The target is a molybdenum-pterin binding domain-containing protein from Campylobacterales, possibly a single domain of it: MNKLEAKVLKIKSKESLNLVSFSFNSKTLSMISLDLNEEIKEQKKVLLSVKPTNITLAKNFEGFLSSSNRLLGKIANIEIGELLSSVTCDVDGTFIEAIITTNSLEQMNLALEEEIILLFKASDLAILEVLND

The starting design is a minibinder of 75 residues: SRRELYLRFIDEALAFYGVDDEDVRRFLEKKLEKIKDPLIALMYTDLFVLRYAEGDEHDQNMFIRRFRRKRRARQ

Here is the predicted structure of the unmutated complex.
Amino acid sequence: MNKLEAKVLKIKSKESLNLVSFSFNSKTLSMISLDLNEEIKEQKKVLLSVKPTNITLAKNFEGFLSSSNRLLGKIANIEIGELLSSVTCDVDGTFIEAIITTNSLEQMNLALEEEIILLFKASDLAILEVLND
Amino acid sequence: SRRELYLRFIDEALAFYGVDDEDVRRFLEKKLEKIKDPLIALMYTDLFVLRYAEGDEHDQNMFIRRFRRKRRARQ
């Protein structure tokens, strides 16, 4: 499970759904969540989570994507398995793991130190816990 | 009708995630009665069943953690 330290920026709510934005390393992340704990308010520090299996990797891509969360990183480690491979990316000092098929790794010709775009949906991001000062 | 549509959202989510739990079904049926927008009802249902099915004790939504605690206390 990937863990990202962030700060709540905005909360928009309708009919028990919440759209929450966060500041993470000067970037904005978005989350769609169910009912929020009343403790979750603007400026609150939180630990976010996203599953490695929910991260899509892209390189040499231009255009628009409906995935709300886009981070630029560098590949720091690759562990190749028979069916699945783990790609660990350095995103401004935070290490984020993506699990993809080994066929995808090979077709993309991924290598250490490459720039890579990490993508995940707002529905794949969640608050793991509130961080106190 | 809207009720029939929402019951289908619930049935499909429970089937897709392999959740056979009448307490979850009843909760969702009651929760969705107050939701007018079908897209919100669909998203709420799918996300709730997904998070419940994950079985993670560190549920990212504190609401689902509270729901699971009530069930454990009855065992």
């Amino acid at each position: 499970m990937n863990k990202l330290e962030a700060k709540v920026l905005k909360i928009k709510s309708k009919e028990s759904l919440n759209l929450v934005s966060f500041s993470f390393n000067s970037k904005t992340l978005s989350m769609i969540s169910l009912d929020l704990n009343e403790e979750i308010k603007e400026q609150k520090k939180v630990l976010l989570s996203v599953k490695p299996t929910n991260i899509t990797l892209a390189k040499n891509f231009e255009g628009f994507l409906s995935s709300s969360n886009r981070l630029l990183g560098k590949i720091a480690n690759i562990e190749i398995g028979e069916l699945l491979s783990s790609v660990t990316c350095d995103v401004d000092g935070t290490f984020i793991e993506a699990i993809i098929t080994t066929n995808s790794l090979e077709q993309m010709n991924l290598a250490l130190e490459e720039e890579i775009i990490l993508l995940f949906k707002a529905s794949d991001l969640a608050i793991l816990e509130v961080l106190n000062d | 009708s809207r009720r029939e549509l929402y019951l289908r959202f619930i049935d499909e989510a429970l089937a897709f995630y392999g959740v056979d739990d009448e307490d979850v079904r009843r909760f969702l049926e009651k929760k969705l009665e107050k939701i007018k927008d079908p897209l919100i009802a669909l998203m709420y249902t799918d996300l709730f069943v997904l998070r419940y099915a994950e079985g993670d004790e560190h549920d990212q939504n504190m609401f689902i953690r509270r729901f699971r605690r009530k069930r454990r206390a009855r065992q």

The site combines hydrophobic strand residues of the target, Leu17, Ile32 and Leu34, with charged loop residues such as Glu15, Asp35 and Lys51. The binder lays its third helix across the hydrophobic patch, while its neighboring helices and loops meet the surroundings.

All structures and outcomes here are computed rather than measured, with each mutation's effect inferred from a predicted interface. Every variant is made from and compared with the parent, the best design so far, and only a favored variant passes its mutations on.

## Position 36

Binder Lys36 sits in a loop and makes a backbone hydrogen bond to target Glu15. What does phenylalanine in place of Lys36 do?

Predicted binding stays about the same. The ring rests against Glu15 and the hydrogen bond survives, presumably because a backbone bond asks little of the side chain.

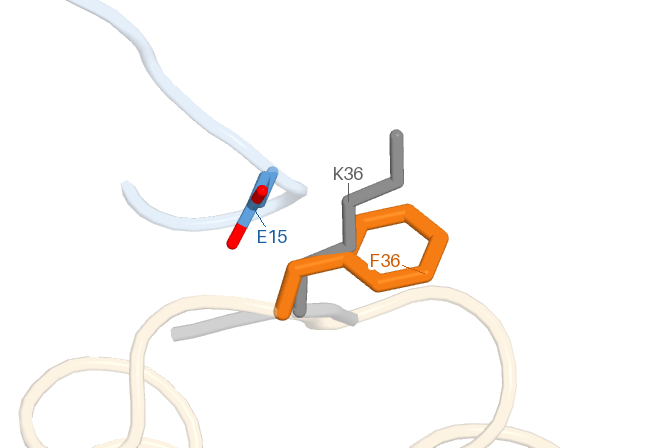
Phenylalanine in place of Lys36 beside target Glu15, with the old side chain gray, the new one orange and the target blue. Only one of the repeated predictions is pictured each time, with dashes for its possible hydrogen bonds; some don't hold up in repeat predictions, and the text doesn't count them.

## Position 50

Leu50, on the binder's third helix, has no lasting contact with the target. Does arginine in place of Leu50 make a difference?

The mutation is predicted to strengthen binding, and this variant becomes the parent. Arg50 forms a salt bridge with target Asp124 and a hydrogen bond to the backbone of target Ser123. The binder shifts, and its Arg51 loses a bond to that same backbone. A long, positive side chain probably reaches polar partners that leucine cannot use.

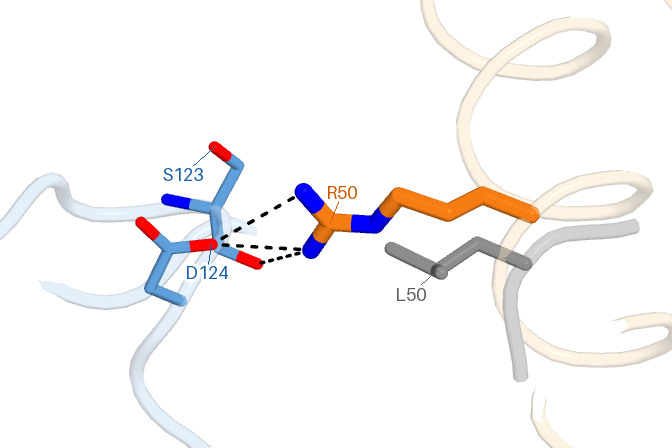
Arginine in place of Leu50, with target Ser123 and Asp124.

## Positions 36, 37 and 44

Binder Lys36 and Asp37 make backbone hydrogen bonds to target Glu15. Tyr44, on the third helix, lies against target Ser16, Leu34 and Asp35, hydrogen bonding to the last. What follows from glutamate in place of both Lys36 and Asp37, with isoleucine in place of Tyr44?

Predicted binding is weaker. Ile44 keeps only the Leu34 contact, and both glutamates bring negative charge near Glu15. Lost packing, repulsion or both may outweigh a new salt bridge from Glu37 to target Lys14 and added contacts from binder Gln60.

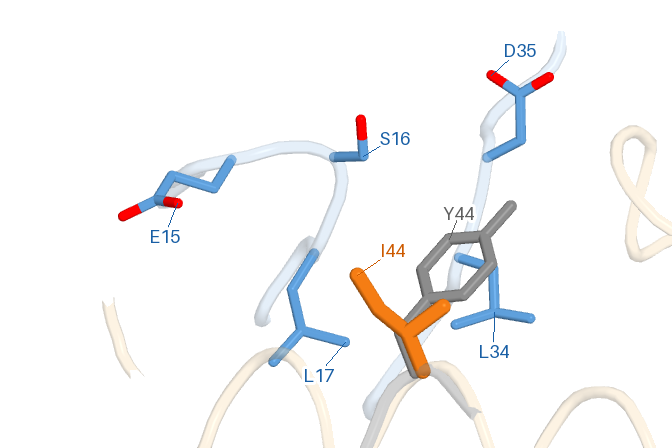
Isoleucine in place of Tyr44, with target Glu15, Ser16, Leu17, Leu34 and Asp35.

## Position 58

His58, in a binder loop, only grazes target Leu128. How does asparagine in place of His58 fare?

The calculation shows little preference. Asn58 settles against Leu128, and binder Gln60 and Asn61 gain hydrogen bonds to the target backbone. Extra contacts in a model evidently need not improve the prediction, and His58 stays.

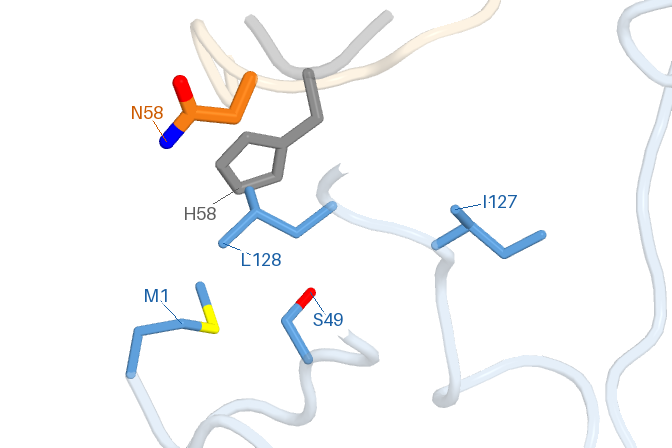
Asparagine in place of His58, with target Met1, Ser49, Ile127 and Leu128.

## Positions 35, 58 and 63

The binder's loop residue Ile35 leans on target Glu15, while its His58 and fourth-helix Phe63 skim target Leu128 and Asp35, respectively. What of methionine in place of Ile35, with aspartate in place of both His58 and Phe63?

Together they leave predicted binding essentially unchanged. Met35 still meets Glu15, Asp58 brushes target Ala126 and Ile127, and Asp63 sits near the like-charged Asp35. The effects may be small, or they may cancel.

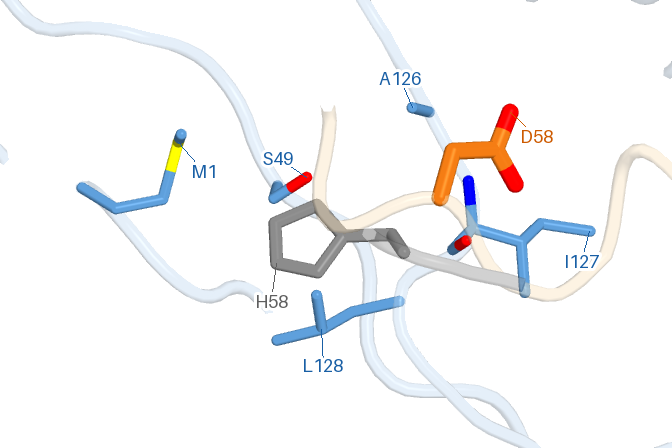
Aspartate in place of His58, with target Met1, Ser49, Ala126, Ile127 and Leu128.

## Position 31

From the binder's second helix, Lys31 makes a hydrogen bond to target Ser16 and a salt bridge with target Asp35. What happens with methionine in place of Lys31?

This mutation is computed to be unfavorable. Met31 makes only glancing contact with Ser16. It has much of lysine's length but no charged amino group, so losing the two polar interactions is the likely cost.

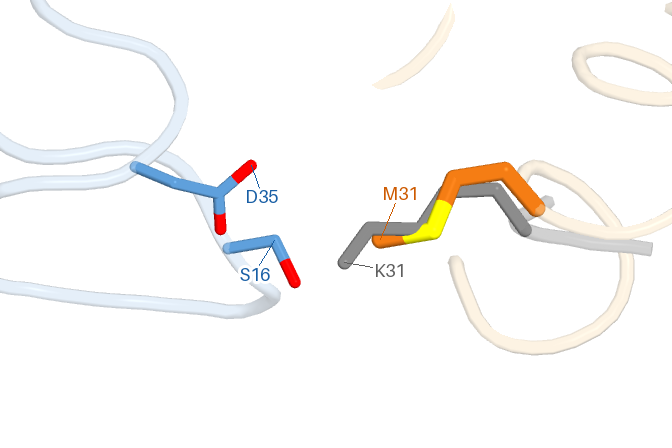
Methionine in place of Lys31, with target Ser16 and Asp35.

## Positions 36, 51 and 59

Binder Lys36 has its backbone bond to target Glu15, and third-helix Arg51 lightly touches target Ile32, Ser123 and Leu125. The binder's loop residue Asp59 has no regular target partner. How does the design respond to asparagine in place of Lys36 and valine in place of both Arg51 and Asp59?

The variant is strongly disfavored by the calculation. Asn36 keeps the backbone bond, neither valine engages the target, and the binder moves on the site. Valine's short, branched side chain may suit the helix or loop poorly, but no single mutation can be blamed.

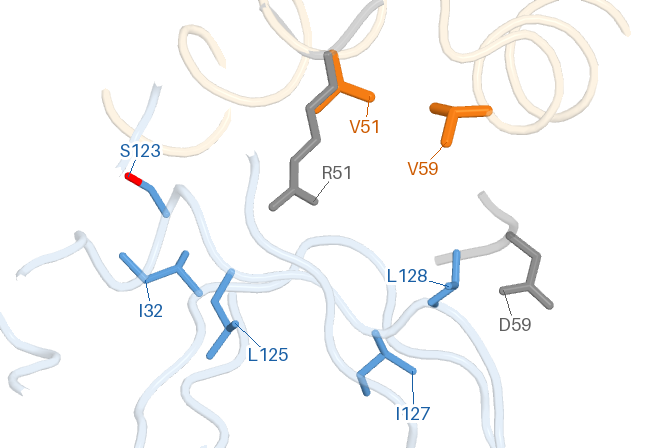
Valine in place of both Arg51 and Asp59, with target Ile32, Ser123, Leu125, Ile127 and Leu128.

## Positions 35, 36 and 58

Binder Ile35 and Lys36 meet target Glu15 through packing and a backbone bond, while binder His58 just reaches target Leu128. What comes of phenylalanine in place of Ile35, threonine in place of Lys36 and asparagine in place of His58?

Predicted binding is stronger, and all three enter the parent. Phe35 lies against Glu15, Thr36 adds a side-chain hydrogen bond to it while keeping the backbone one, and Asn58 rests on Leu128. Binder Leu47 and Arg51 gain contacts with target Ser123, although binder Asp37 and Ile40 loosen from Glu15. Since Asn58 alone changes little, the gain probably involves positions 35 and 36 or the combination.

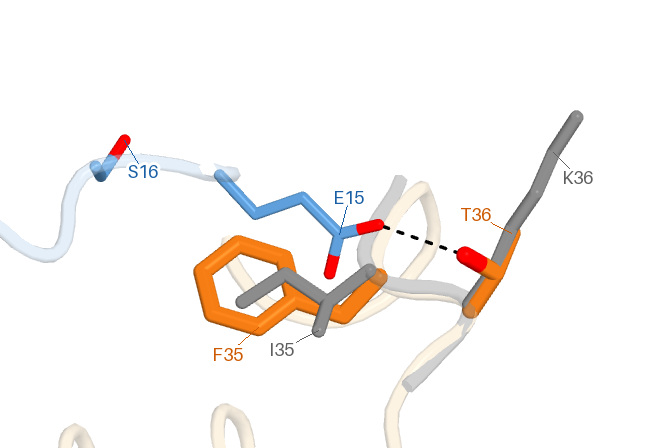
Phenylalanine in place of Ile35 and threonine in place of Lys36, with target Glu15 and Ser16.

## Position 46

Asp46 lies on the binder's third helix without consistently touching the target. Does glutamine in place of Asp46 matter?

It is favored by the calculation and joins the parent. Gln46 has no consistent target partner either, so the contacts do not explain the gain. Glutamine's greater tendency to form helices, or the removal of a negative charge, might contribute.

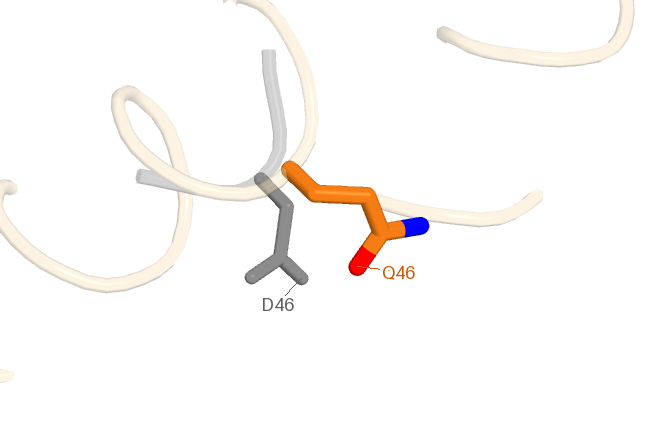
Glutamine in place of Asp46, with no target residue near enough to draw.

## Positions 26, 53 and 63

Binder Arg26 and Ala53, on the second and third helices, have no stable target contacts, while binder Phe63 now rests on target Asp35. What is the effect of lysine in place of Arg26, valine in place of Ala53 and tyrosine in place of Phe63?

The set is predicted to weaken binding. Tyr63 keeps the Asp35 contact, and binder Ile40 gains one with target Leu17, but binder Asn58 comes off target Leu128. The cause may be indirect, and this variant alone cannot locate it.

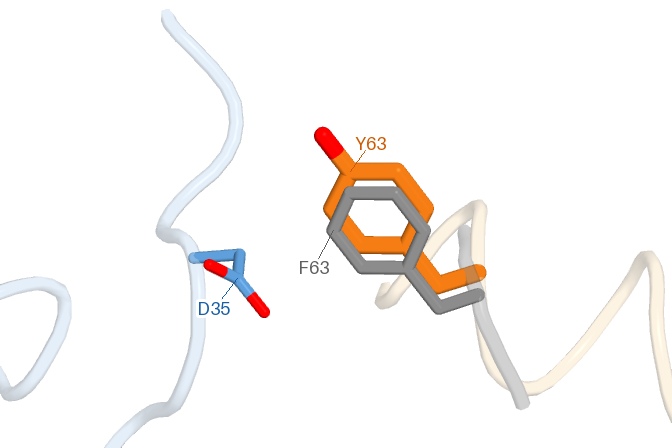
Tyrosine in place of Phe63, with target Asp35.

## Position 58 again

The parent's Asn58 sits against target Leu128. How does phenylalanine in place of Asn58 do beside this hydrophobic neighbor?

Predicted binding is much weaker. Phe58 leaves Leu128 and only brushes target Ile127, and a new salt bridge between binder Asp56 and target Lys51 does not compensate. Histidine, asparagine and aspartate all appear tolerated in earlier variants, so this loop may need a polar residue or one less bulky than phenylalanine.

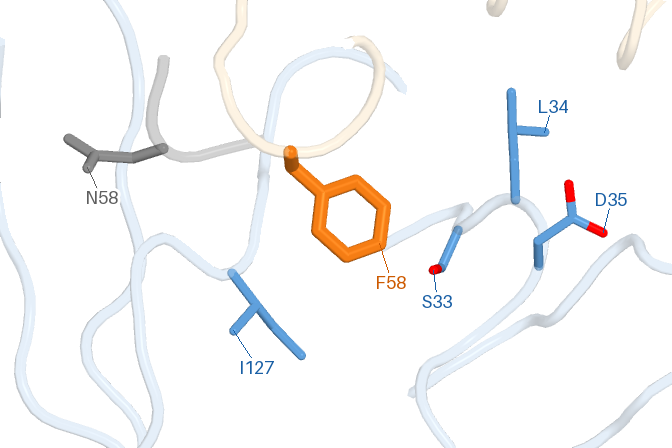
Phenylalanine in place of Asn58, with the old binder laid onto the new pose and target Ser33, Leu34, Asp35 and Ile127 drawn.

## Position 34

Binder Lys34, at the end of the second helix, has marginal contact with target Glu15. What does tyrosine in place of Lys34 bring?

The computed effect is about neutral. Tyr34 is just as peripheral to Glu15, which suggests that neither side chain contributes much to the interface.

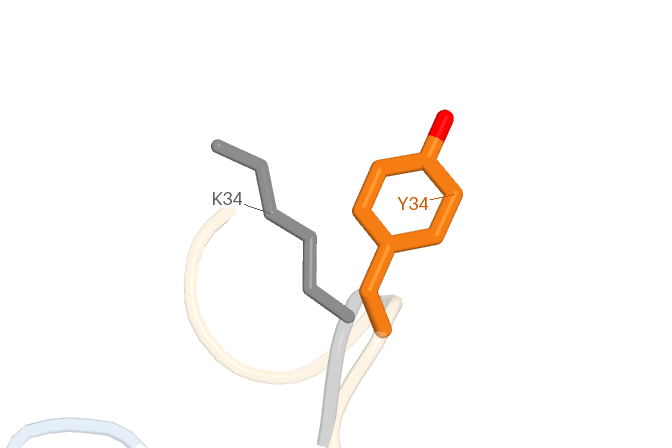
Tyrosine in place of Lys34, with no target residue close enough to show.

## Position 63

Binder Phe63 lies against target Asp35. What does tyrosine in place of Phe63 do on its own?

There is no appreciable change in predicted binding. Either ring can rest on Asp35, and the hydroxyl seems to add little. The earlier triple variant's loss therefore probably involves Lys26 or Val53, alone or in combination.

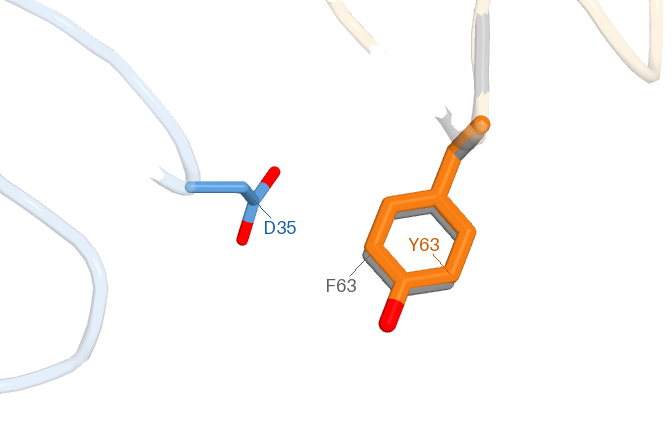
Tyrosine in place of Phe63, beside target Asp35.

## Position 37

In the parent, loop residue Asp37 only skims target Lys14 and Glu15. Where does asparagine in place of Asp37 leave the design?

The mutation is computed to be highly unfavorable. Asn37 still grazes Glu15 but no longer Lys14, a difference too slight to explain the result. Aspartate's charge may attract Lys14 from a distance or stabilize the start of the third helix. Glutamate keeps that charge but appears only alongside other mutations, so it cannot settle the matter.

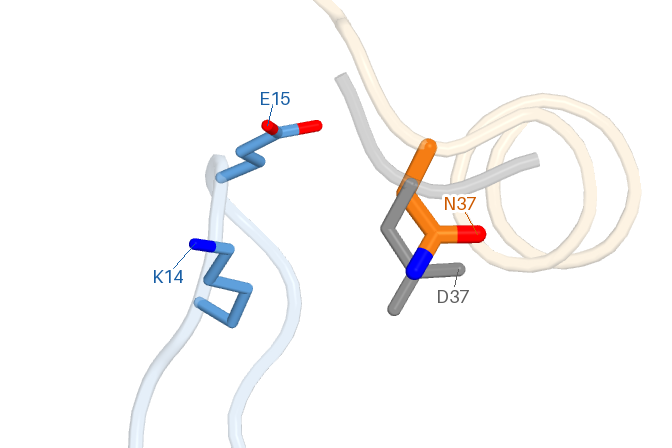
Asparagine in place of Asp37, with target Lys14 and Glu15.

## Position 35

Binder Phe35 rests on target Glu15. What happens with isoleucine in place of Phe35, restoring the starting residue?

The reversal is disfavored by the calculation. Ile35 still contacts Glu15, and binder Ile40 gains packing against target Glu15 and Leu17. This isolates a contribution from phenylalanine in the present parent, perhaps because its broad ring supports the contact better than a branched chain.

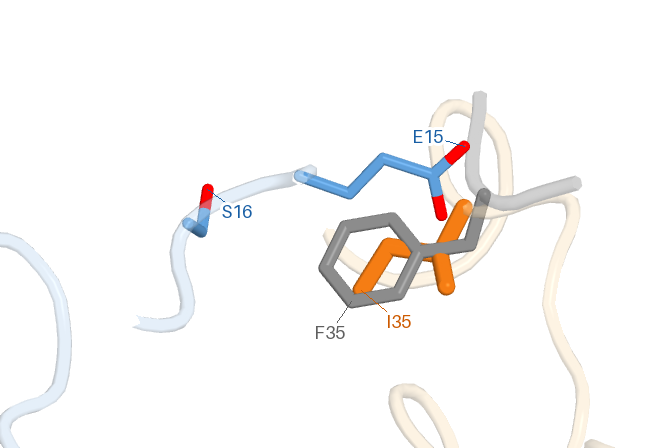
Isoleucine in place of Phe35, with target Glu15 and Ser16.

## Position 35 again

The parent still has Phe35 against target Glu15. And glycine in place of Phe35?

This is predicted to weaken binding greatly. Gly35 hardly reaches Glu15, and neighboring Thr36 loses its hydrogen bonding to that residue. Glycine removes the side chain and frees the backbone, so it likely loosens a loop that phenylalanine, isoleucine and methionine can each hold against the target.

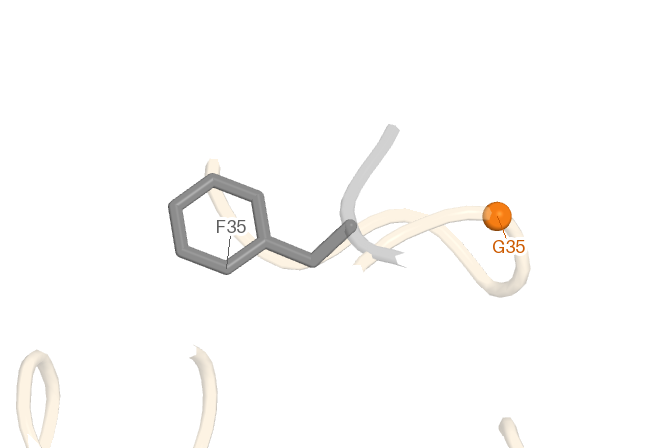
Glycine in place of Phe35, with the old binder laid onto the new pose and no target residue near enough to draw.

## Position 31 again

Binder Lys31 bonds to target Ser16 and pairs with target Asp35. How does arginine in place of Lys31 compare?

Predicted binding is weaker. Arg31 makes both the hydrogen bond and the salt bridge, so the contacts offer no explanation. Taken with the methionine variant, this suggests that the site prefers lysine's compact tip as well as its charge.

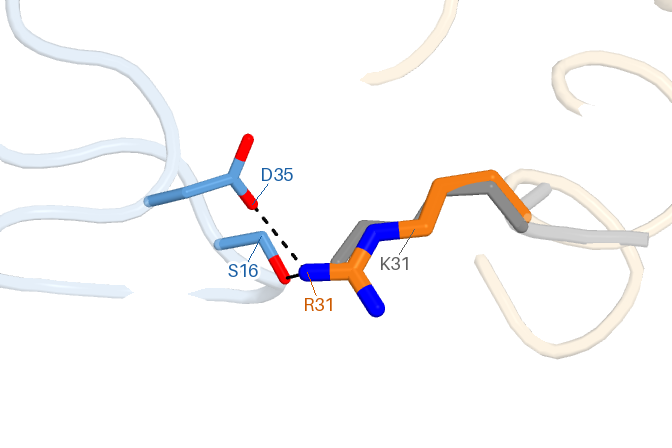
Arginine in place of Lys31, with target Ser16 and Asp35.

## Position 50 again

Binder Arg50 bonds to the backbone of target Ser123 and pairs with target Asp124. What results from tyrosine in place of Arg50?

The calculation disfavors it heavily. Tyr50 finds no lasting partner, and binder Leu47 loses its packing against target Ile32 and Ser123. Neither leucine nor tyrosine engages the target here, so arginine's charge and reach probably help anchor this part of the helix.

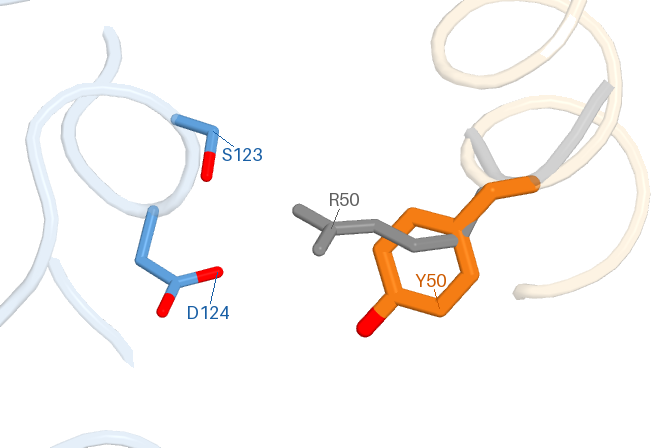
Tyrosine in place of Arg50, with target Ser123 and Asp124.

## What the target wants

The best design overall is: SRRELYLRFIDEALAFYGVDDEDVRRFLEKKLEKFTDPLIALMYTQLFVRRYAEGDENDQNMFIRRFRRKRRARQ

It carries phenylalanine in place of Ile35, threonine in place of Lys36, glutamine in place of Asp46, arginine in place of Leu50 and asparagine in place of His58. Its predicted binding is far stronger than the starting design's, and its interface is modelled with confidence.

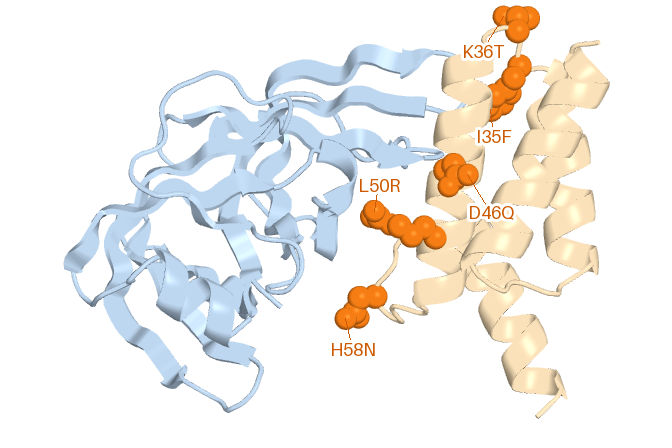
The whole final complex, with the target pale blue, the binder pale orange and the side chains that differ from the start as orange spheres.

The predictions favor a hydrophobic helix face bordered by well-placed polar groups. Binder Met43, Tyr44, Leu47 and Phe48 cover target Leu17, Ile32 and Leu34, though none is tested by a single mutation. Around them, the calculation prefers lysine at binder position 31 for target Ser16 and Asp35, and arginine at 50 for target Ser123 and Asp124. Binder Arg51 and Asn61 bond to the target backbone, and binder Glu54 pairs with target Lys51.

In the binder's loops, the favored arrangement has Phe35 and Thr36 against target Glu15, aspartate at 37, and a modest polar residue at 58 near target Leu128. Glutamine is preferred at 46 without a steady contact, while binder positions 34 and 63 tolerate tyrosine.

The predictions argue against uncharged replacements at binder positions 31, 37 and 50, glycine at 35 and phenylalanine at 58. They also counsel care with mutations that look conservative, since arginine at 31 and asparagine at 37 each weaken predicted binding.